Designing a minibinder against an ERF109-like transcription factor

The target was an ERF109-like ethylene-responsive transcription factor from the Pooideae grasses, possibly just one domain of it. The site spanned its arginine-rich N-terminal loop and the neighboring strands.

Target sequence: MPPRRRGASGYRGVRQRPNGGFYSEIRSGQLRLGLGTFETAHEAARAYDAAAWRLGRPRPQMNFDDVHTLQQALDVAPPPRLRTAQDRAEHAERQRRLLVAHEDERTMAE

Starting binder, 84 residues: SFEKEFRRLLRRYVRRTEKKAEKNPDYRDVAEIFKEVEKERLSPDEALNKLYDRADNLSGKRKFRAYDAIEDLNMDVDDLEDAR

Co-folded model of the target and the binder:
């Protein structure tokens, strides 16, 4: 039985872009939360797992099993490509949306 | 059942890609791939693997359009699995 394929990248939440970069994305409810574009699929997958840790997702929903705390997940996740002021502004907005999504999920669970 | 919900999702993607193909010929190969795989009545894992295998044979914009649609389906399947 072949394992389920994860796009061209092999990682959950990671897409290859036509320009060769890798886009990372995680869902929260009905929202699609972009995490940025990365140079490698591995980097994008680490960013995905870091977001999953922030959202309190269980370990089976992550790409890697070698990280045991949120802080470790954050430490291994690279920053996305931030070449312009617009890139930096988009990154800050992505982080804000991730925080809001976490708070919304916590409130829904109450 | 999970497989029943997956088949409902797959049929939705068949219709969605067919509608896109009516407006843009670049989606015709994508729509054909989804329709052919839906007819095979495969398990969710087998169906997704087959969709990617067929998309691998496309080139240029058609390939990435197929990948995007298949990845969207894959994320919907993840949501179904995560909710179980």

The binder met this positively charged surface with its third and fourth helices. All structures and binding outcomes here were computer predictions, not measurements. Each candidate was built on the running best and compared with it.

The first candidate carried N49S. Binder Asn49, in the third helix, had hydrogen-bonded to the backbone of target Pro3 and Arg5. Predicted binding stayed about where it was. Serine only grazed Arg5, while binder Tyr52 gained contact with target Arg6, perhaps compensating. The starting design remained the running best.

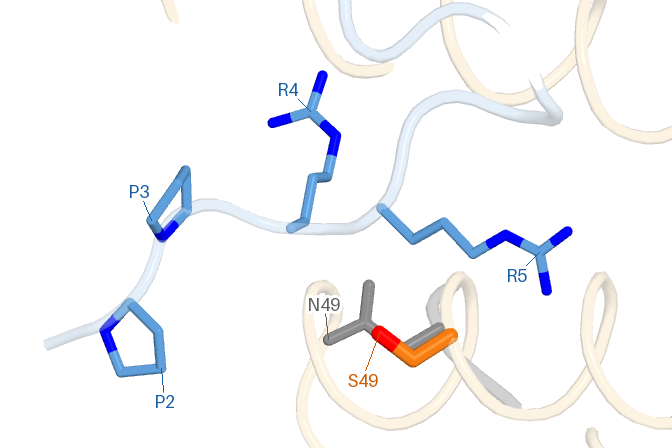
N49S beside target Pro3, Arg4 and Arg5, with the old side chain gray, the new one orange and target residues blue. The close-ups each come from a single predicted structure, whose polar contacts are dashed; the text follows the consensus of the predictions, so the two can differ.

Next came D45S/D76E/D78P. Binder Asp45 had rested against target Arg4, Asp76 had formed a salt bridge with Arg27, and Asp78 had bridged to Arg4, Arg6 and Arg12. Modelled binding worsened. Ser45 and Glu76 kept contact without charge pairing, Pro78 hardly reached the target, and binder Glu81 and Asp82 lost their salt bridges too. Proline, uncharged and awkward in helices, was a plausible cause, though it was not isolated.

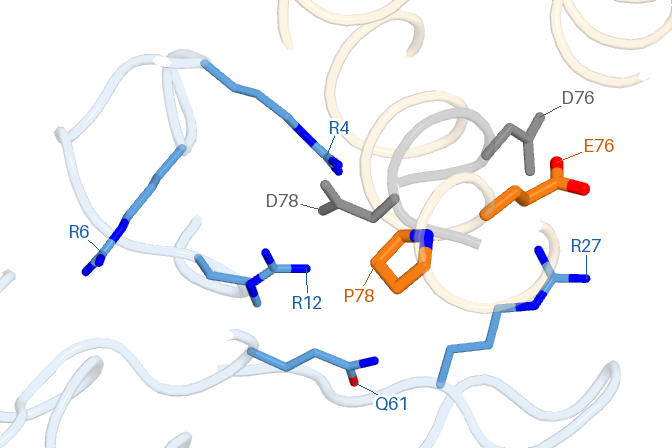
D78P and D76E with target Arg4, Arg6, Arg12 and Arg27.

In N49Q/F64L/E71T, the edits replaced the binder's Asn49, its Phe64, which lay against target Gln16, Arg17 and Pro18, and its Glu71, which touched target Arg15. The model suggested that they severely hindered recognition. No reliable pose emerged, so contacts could not explain the loss.

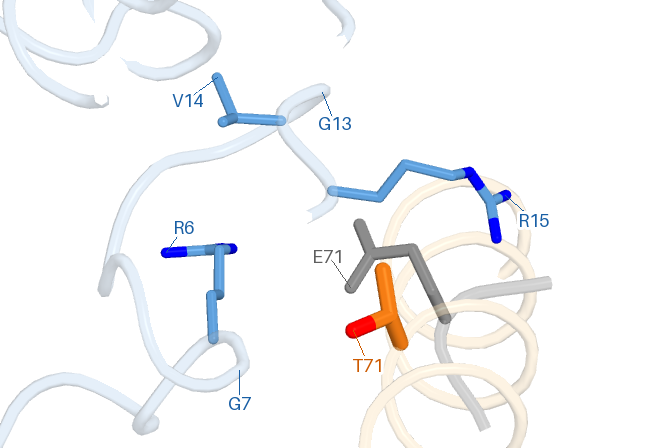
E71T near target Gly7, Val14 and Arg15.

E81W replaced a fourth-helix glutamate that had paired with target Arg4. The predicted complex seemed about as tightly bound. Tryptophan settled against target Met1 and Pro2, and binder Asp53 and Asp56 gained salt bridges to Arg6, while some backbone hydrogen bonds to the loop disappeared. Gains apparently balanced losses, and the edit was not kept.

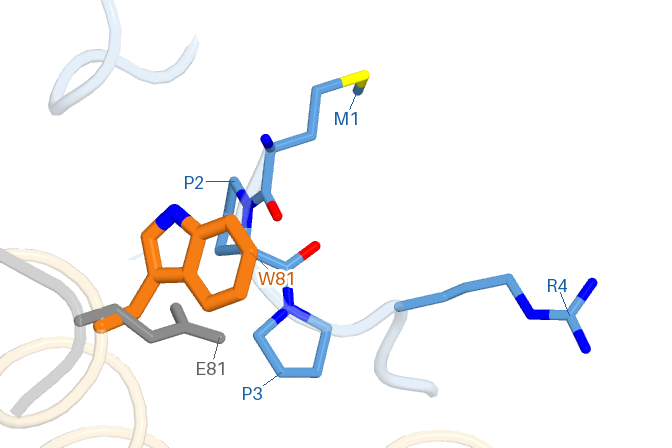
E81W with target Met1, Pro2 and Arg4.

E71D shortened the binder glutamate lying against target Arg15. The calculations indicated that it favored complex formation. Aspartate hydrogen-bonded to the backbone of target Ala8, which binder Tyr52 now also touched, although binder Asp53 lost its bridge to Arg5. The shorter side chain probably placed the same charge where the loop's backbone could use it. This became the running best.

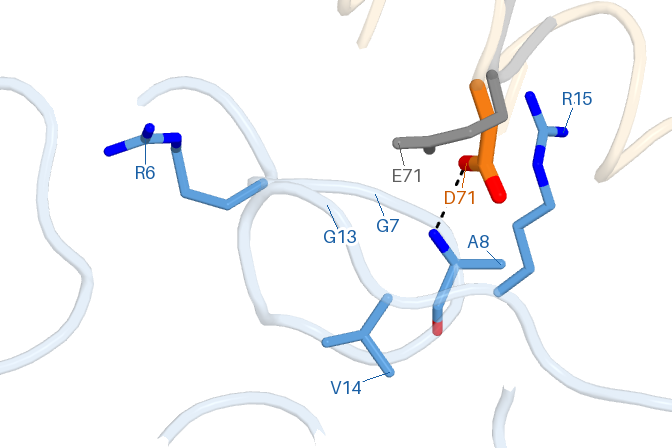
E71D among target Gly7, Ala8 and Arg15.

E81N returned to the binder glutamate paired with target Arg4. This edit impaired predicted binding. Asparagine scarcely touched Arg4, and seemingly gave up the salt bridge without the substitute packing that tryptophan had supplied.

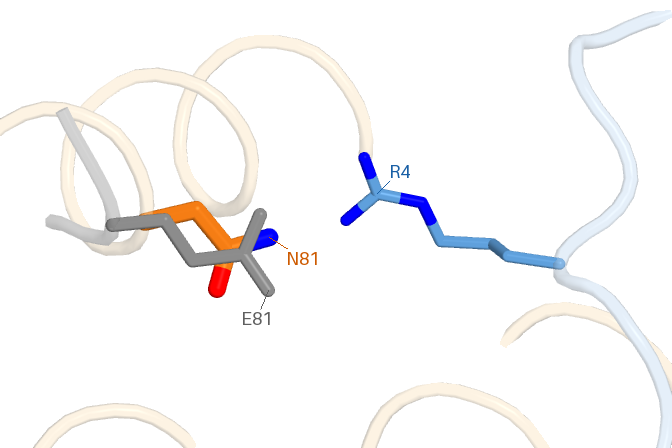
E81N beside target Arg4.

The next candidate was F64N/D72Y/E81D. Binder Phe64 had covered target Gln16 through Pro18, Asp72 had bridged to Arg15 and Arg32, and Glu81 to Arg4. Expected binding went down sharply, and the model could not place the binder with confidence. Losing both a nonpolar patch and a charge partner may have been too much.

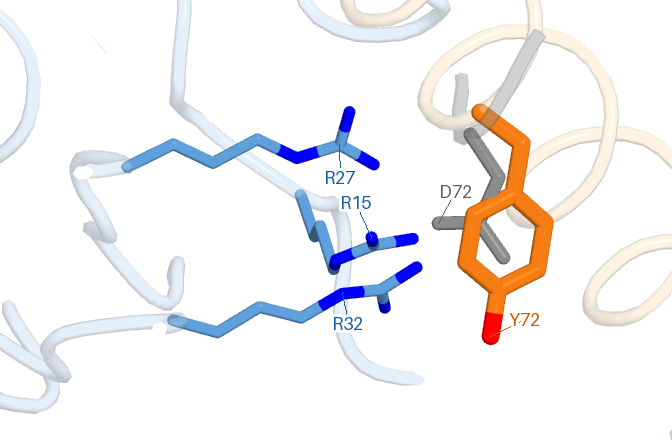
D72Y laid onto the earlier design's pose, with target Arg15, Arg27 and Arg32.

N49Q/Y52Q/D56E changed the third helix, where Asn49 held the target's backbone, Tyr52 lay along target Arg5, Gly7 and Ala8, and Asp56 paired with Arg5. Computed binding worsened. Gln49 only brushed Arg5, and Glu56 found no steady partner. Gln52 hydrogen-bonded to the Gly7 backbone but left Ala8. The longer side chains at 49 and 56 may have fitted this loop poorly.

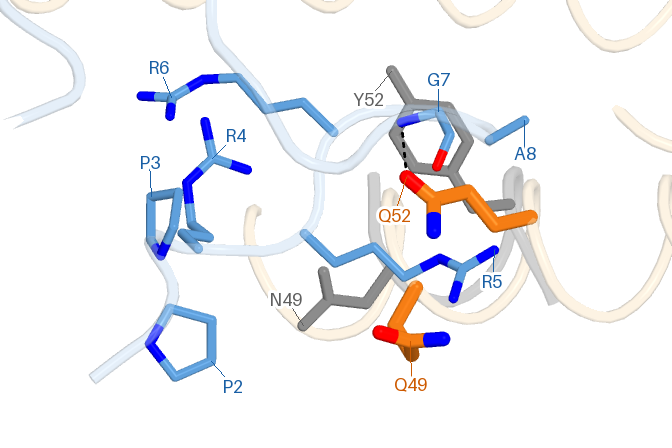
Y52Q and N49Q along target Pro3, Arg5, Gly7 and Ala8.

Y52L/D71S/D72Q altered the binder's loop-facing tyrosine, the aspartate bonded to target Ala8, and the aspartate bridging target Arg15 and Arg32. The model suggested that recognition was greatly hindered, and gave no trustworthy pose. Removing negative charge opposite so many arginines was a possible reason.

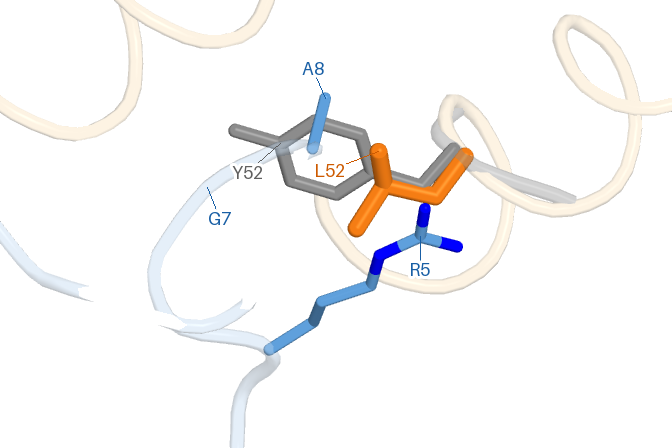
Y52L laid onto the earlier design's pose, with target Arg5, Gly7 and Ala8.

Then came E46Q/Y52F/D72E. Binder Glu46 had just grazed target Met1, Tyr52 had lined the loop, and Asp72 had paired with Arg15 and Arg32. The modelled complex seemed far more loosely bound. Yet Gln46 packed against Met1 and Glu72 kept its bridges. Phe52 lost Ala8, binder Asp45 lost a bridge to target Arg4, and binder Asp68 lost a backbone hydrogen bond to Arg15. These scattered changes did not clearly explain so large a drop.

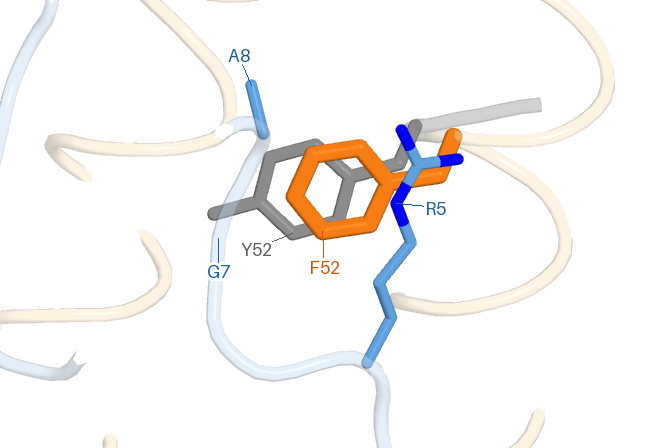
Y52F with target Arg5, Gly7 and Ala8.

D45Q/D56N/D76P removed binder aspartates that paired with target Arg4, Arg5 and Arg27, respectively. The calculations indicated that this strongly disfavored complex formation. No dependable pose remained to inspect, but both lost charge and a proline within the fourth helix were reasonable suspects.

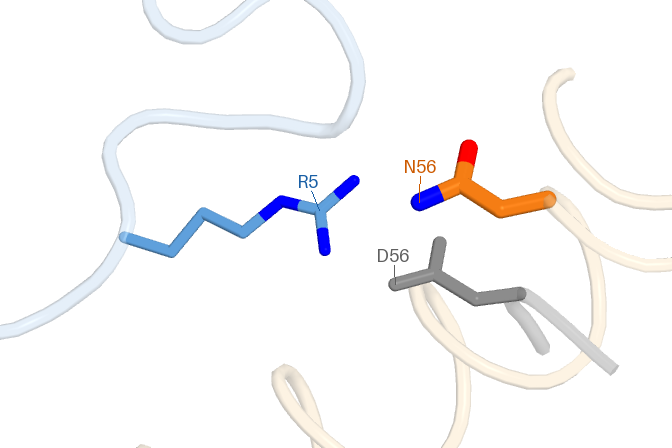
D56N laid onto the earlier design's pose, beside target Arg5.

In L48M/D53E/M75A, binder Leu48 had touched target Arg4, Asp53 had no steady partner, and Met75 had lain across target Glu25 and Arg27. Together, the edits improved predicted binding. Met48 stayed on Arg4, Glu53 remained unpaired, Ala75 touched only Arg27, and binder Val77 gained contact with Arg4. Less bulk at 75 may have let the helix settle, though the credit could not be divided. All three edits entered the running best.

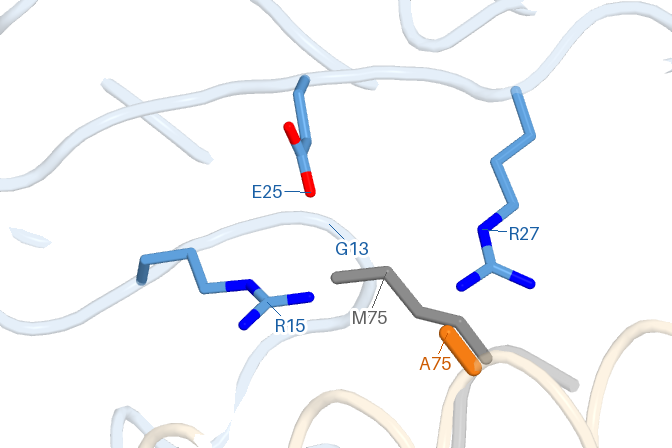
M75A with target Arg15, Glu25 and Arg27.

Y52F alone took the hydroxyl from the binder ring lying along target Arg5, Gly7 and Ala8. Predicted binding went down. Phenylalanine kept that packing, but binder Asn74 lost its hydrogen bond to the Arg5 backbone. The hydroxyl perhaps helped organize the polar contacts around the loop.

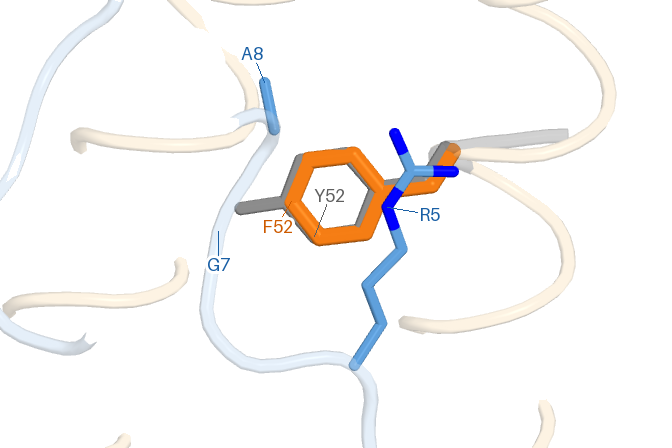
Y52F against target Arg5, Gly7 and Ala8.

D56E/D71E/A75M enlarged binder Asp56, paired with target Arg5, Asp71, touching Ala8 and Arg15, and Ala75, against Arg27. Modelled binding worsened markedly. Glu56 again had no steady partner, Glu71 lost the Ala8 hydrogen bond, and Met75 reached target Glu25 once more. Short side chains seemed to suit these positions, in line with the earlier result at 71.

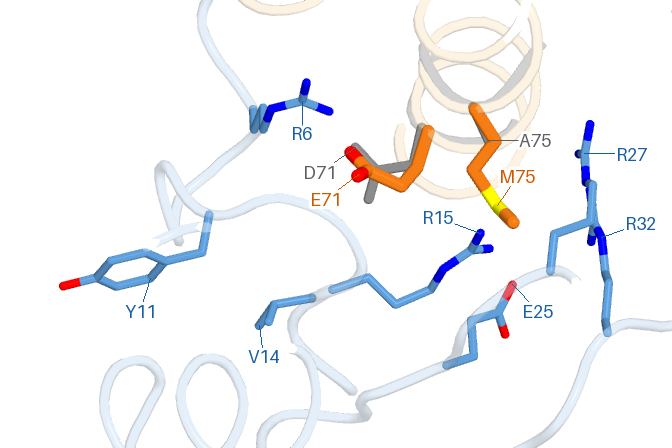
D71E and A75M near target Arg15, Glu25 and Arg27.

The following candidate was E46V/Y52Q/D82H. Binder Glu46 now rested on target Met1, Tyr52 lined the loop, and Asp82 bridged to Arg12 while touching Gln61. The model suggested that recognition suffered badly. Val46 kept Met1, but Gln52 left Ala8 and His82 kept only Gln61. Binder Asp45 and Asp71 also lost their bonds to target Arg4 and Ala8, suggesting a looser hold along the loop.

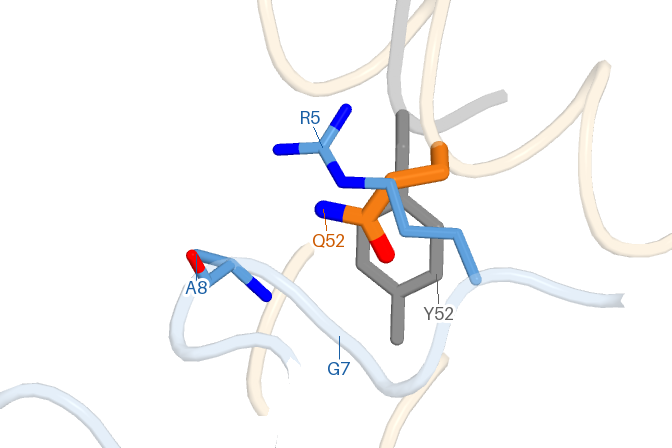
Y52Q with target Arg5, Gly7 and Ala8.

A75L enlarged the binder alanine touching target Arg27. The predicted complex seemed more loosely bound. Leucine touched the same arginine, so the contacts offered no explanation. Extra bulk may have fitted poorly against the strand, which would also agree with the methionine results.

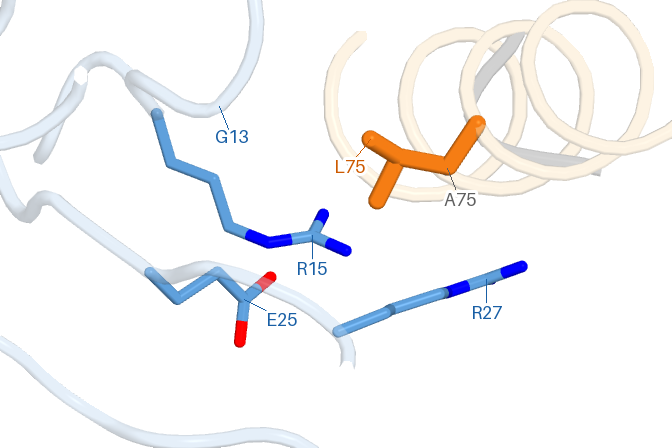
A75L near target Arg15, Glu25 and Arg27.

Y52W/D68G/D78Q changed the binder's loop-lining tyrosine, Asp68, whose backbone bonded to target Arg15, and Asp78, which bridged to Arg4 and Arg12. The calculations indicated that complex formation was heavily disfavored. Trp52 kept the packing, Gly68 hardly met Arg15, and Gln78 merely rested on Arg12. Binder Asn49 lost its bond to target Pro3, and Asn74 traded its bonds to Arg4 and Arg5 for the Arg6 backbone. Lost charge and a disturbed hydrogen-bond network probably both contributed.

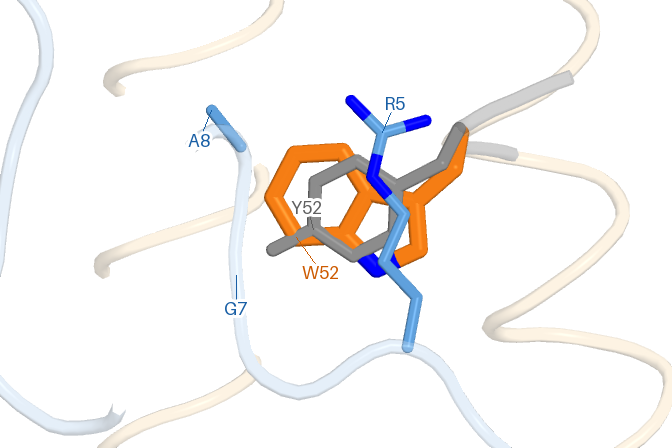
Y52W along target Arg5, Gly7 and Ala8.

In D68E/N74Q/D79N, binder Asp68 had bonded to target Arg15, Asn74 to Arg4 and the Arg5 backbone, and Asp79 had paired with Arg27. These edits greatly impaired expected binding. Each new side chain only skimmed the target, and binder Met48 and Val77 came away from Arg4. Even conservative swaps apparently upset the reach or charge these contacts needed.

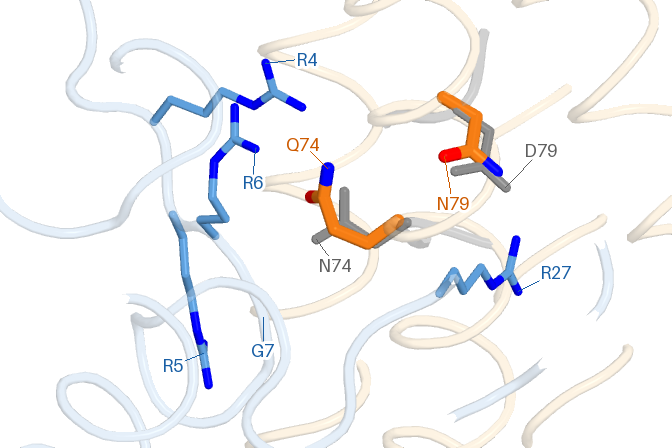
N74Q and D79N with target Arg4, Arg5 and Arg27.

M48R/N74F/D78A replaced binder residues surrounding target Arg4: Met48 packed against it, Asn74 hydrogen-bonded to it, and Asp78 bridged to it and Arg12. Predicted binding fell steeply, leaving no credible pose. Adding positive charge beside an arginine while removing its polar partners was a likely cause.

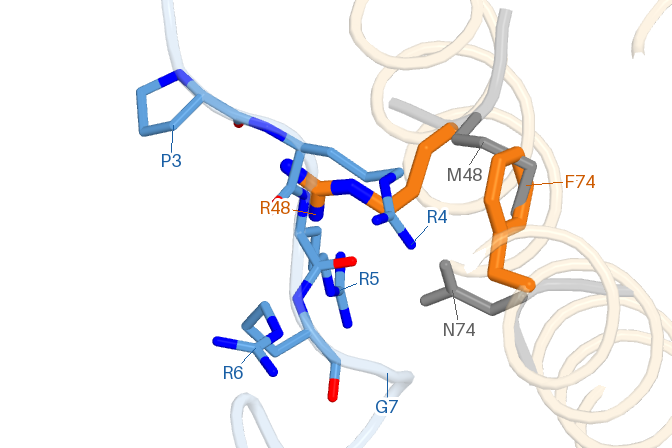
M48R and N74F laid onto the earlier design's pose, with target Arg4, Arg5 and Arg6.

The best design overall therefore carried L48M/D53E/E71D/M75A. It was predicted to bind far better than the start, with a confidently modelled interface.

Final binder: SFEKEFRRLLRRYVRRTEKKAEKNPDYRDVAEIFKEVEKERLSPDEAMNKLYERADNLSGKRKFRAYDAIDDLNADVDDLEDAR

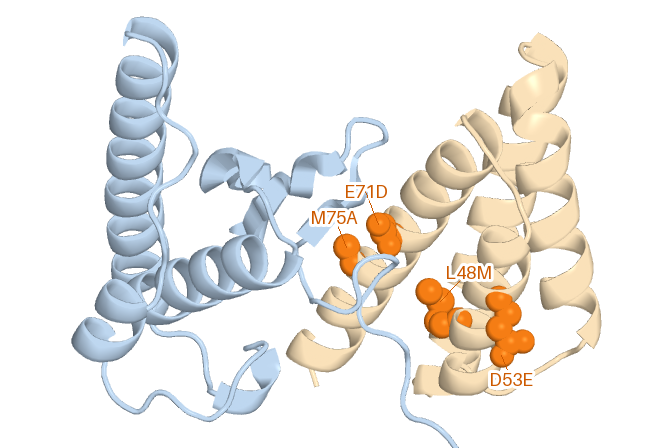
The whole final complex, with the target pale blue, the binder pale orange and the side chains that differ from the start as orange spheres.

For this target, the predictions favored an acidic helical face matched to its arginines. Binder Asp45, Asp78 and Glu81 met target Arg4, and Asp56 met Arg5. Binder Asp78 and Asp82 held target Arg12, Asp72 held Arg15 and Arg32, and Asp76 and Asp79 held Arg27. Nonpolar contact came from binder Met48 and Val77 against target Arg4, and from Phe64 against Gln16 through Pro18, although these were never tested alone.

The clearest predicted preferences on the binder, from single edits, were tyrosine over phenylalanine at 52, aspartate over glutamate at 71, and alanine over leucine at 75. Asparagine at 74 anchored the target's loop, while 49 tolerated serine and 81 tolerated tryptophan but fared worse with asparagine. Evidence mostly from combined edits argued against neutralizing the paired acids, lengthening Asp56 or Asn74, putting proline in the fourth helix, or placing positive charge near target Arg4.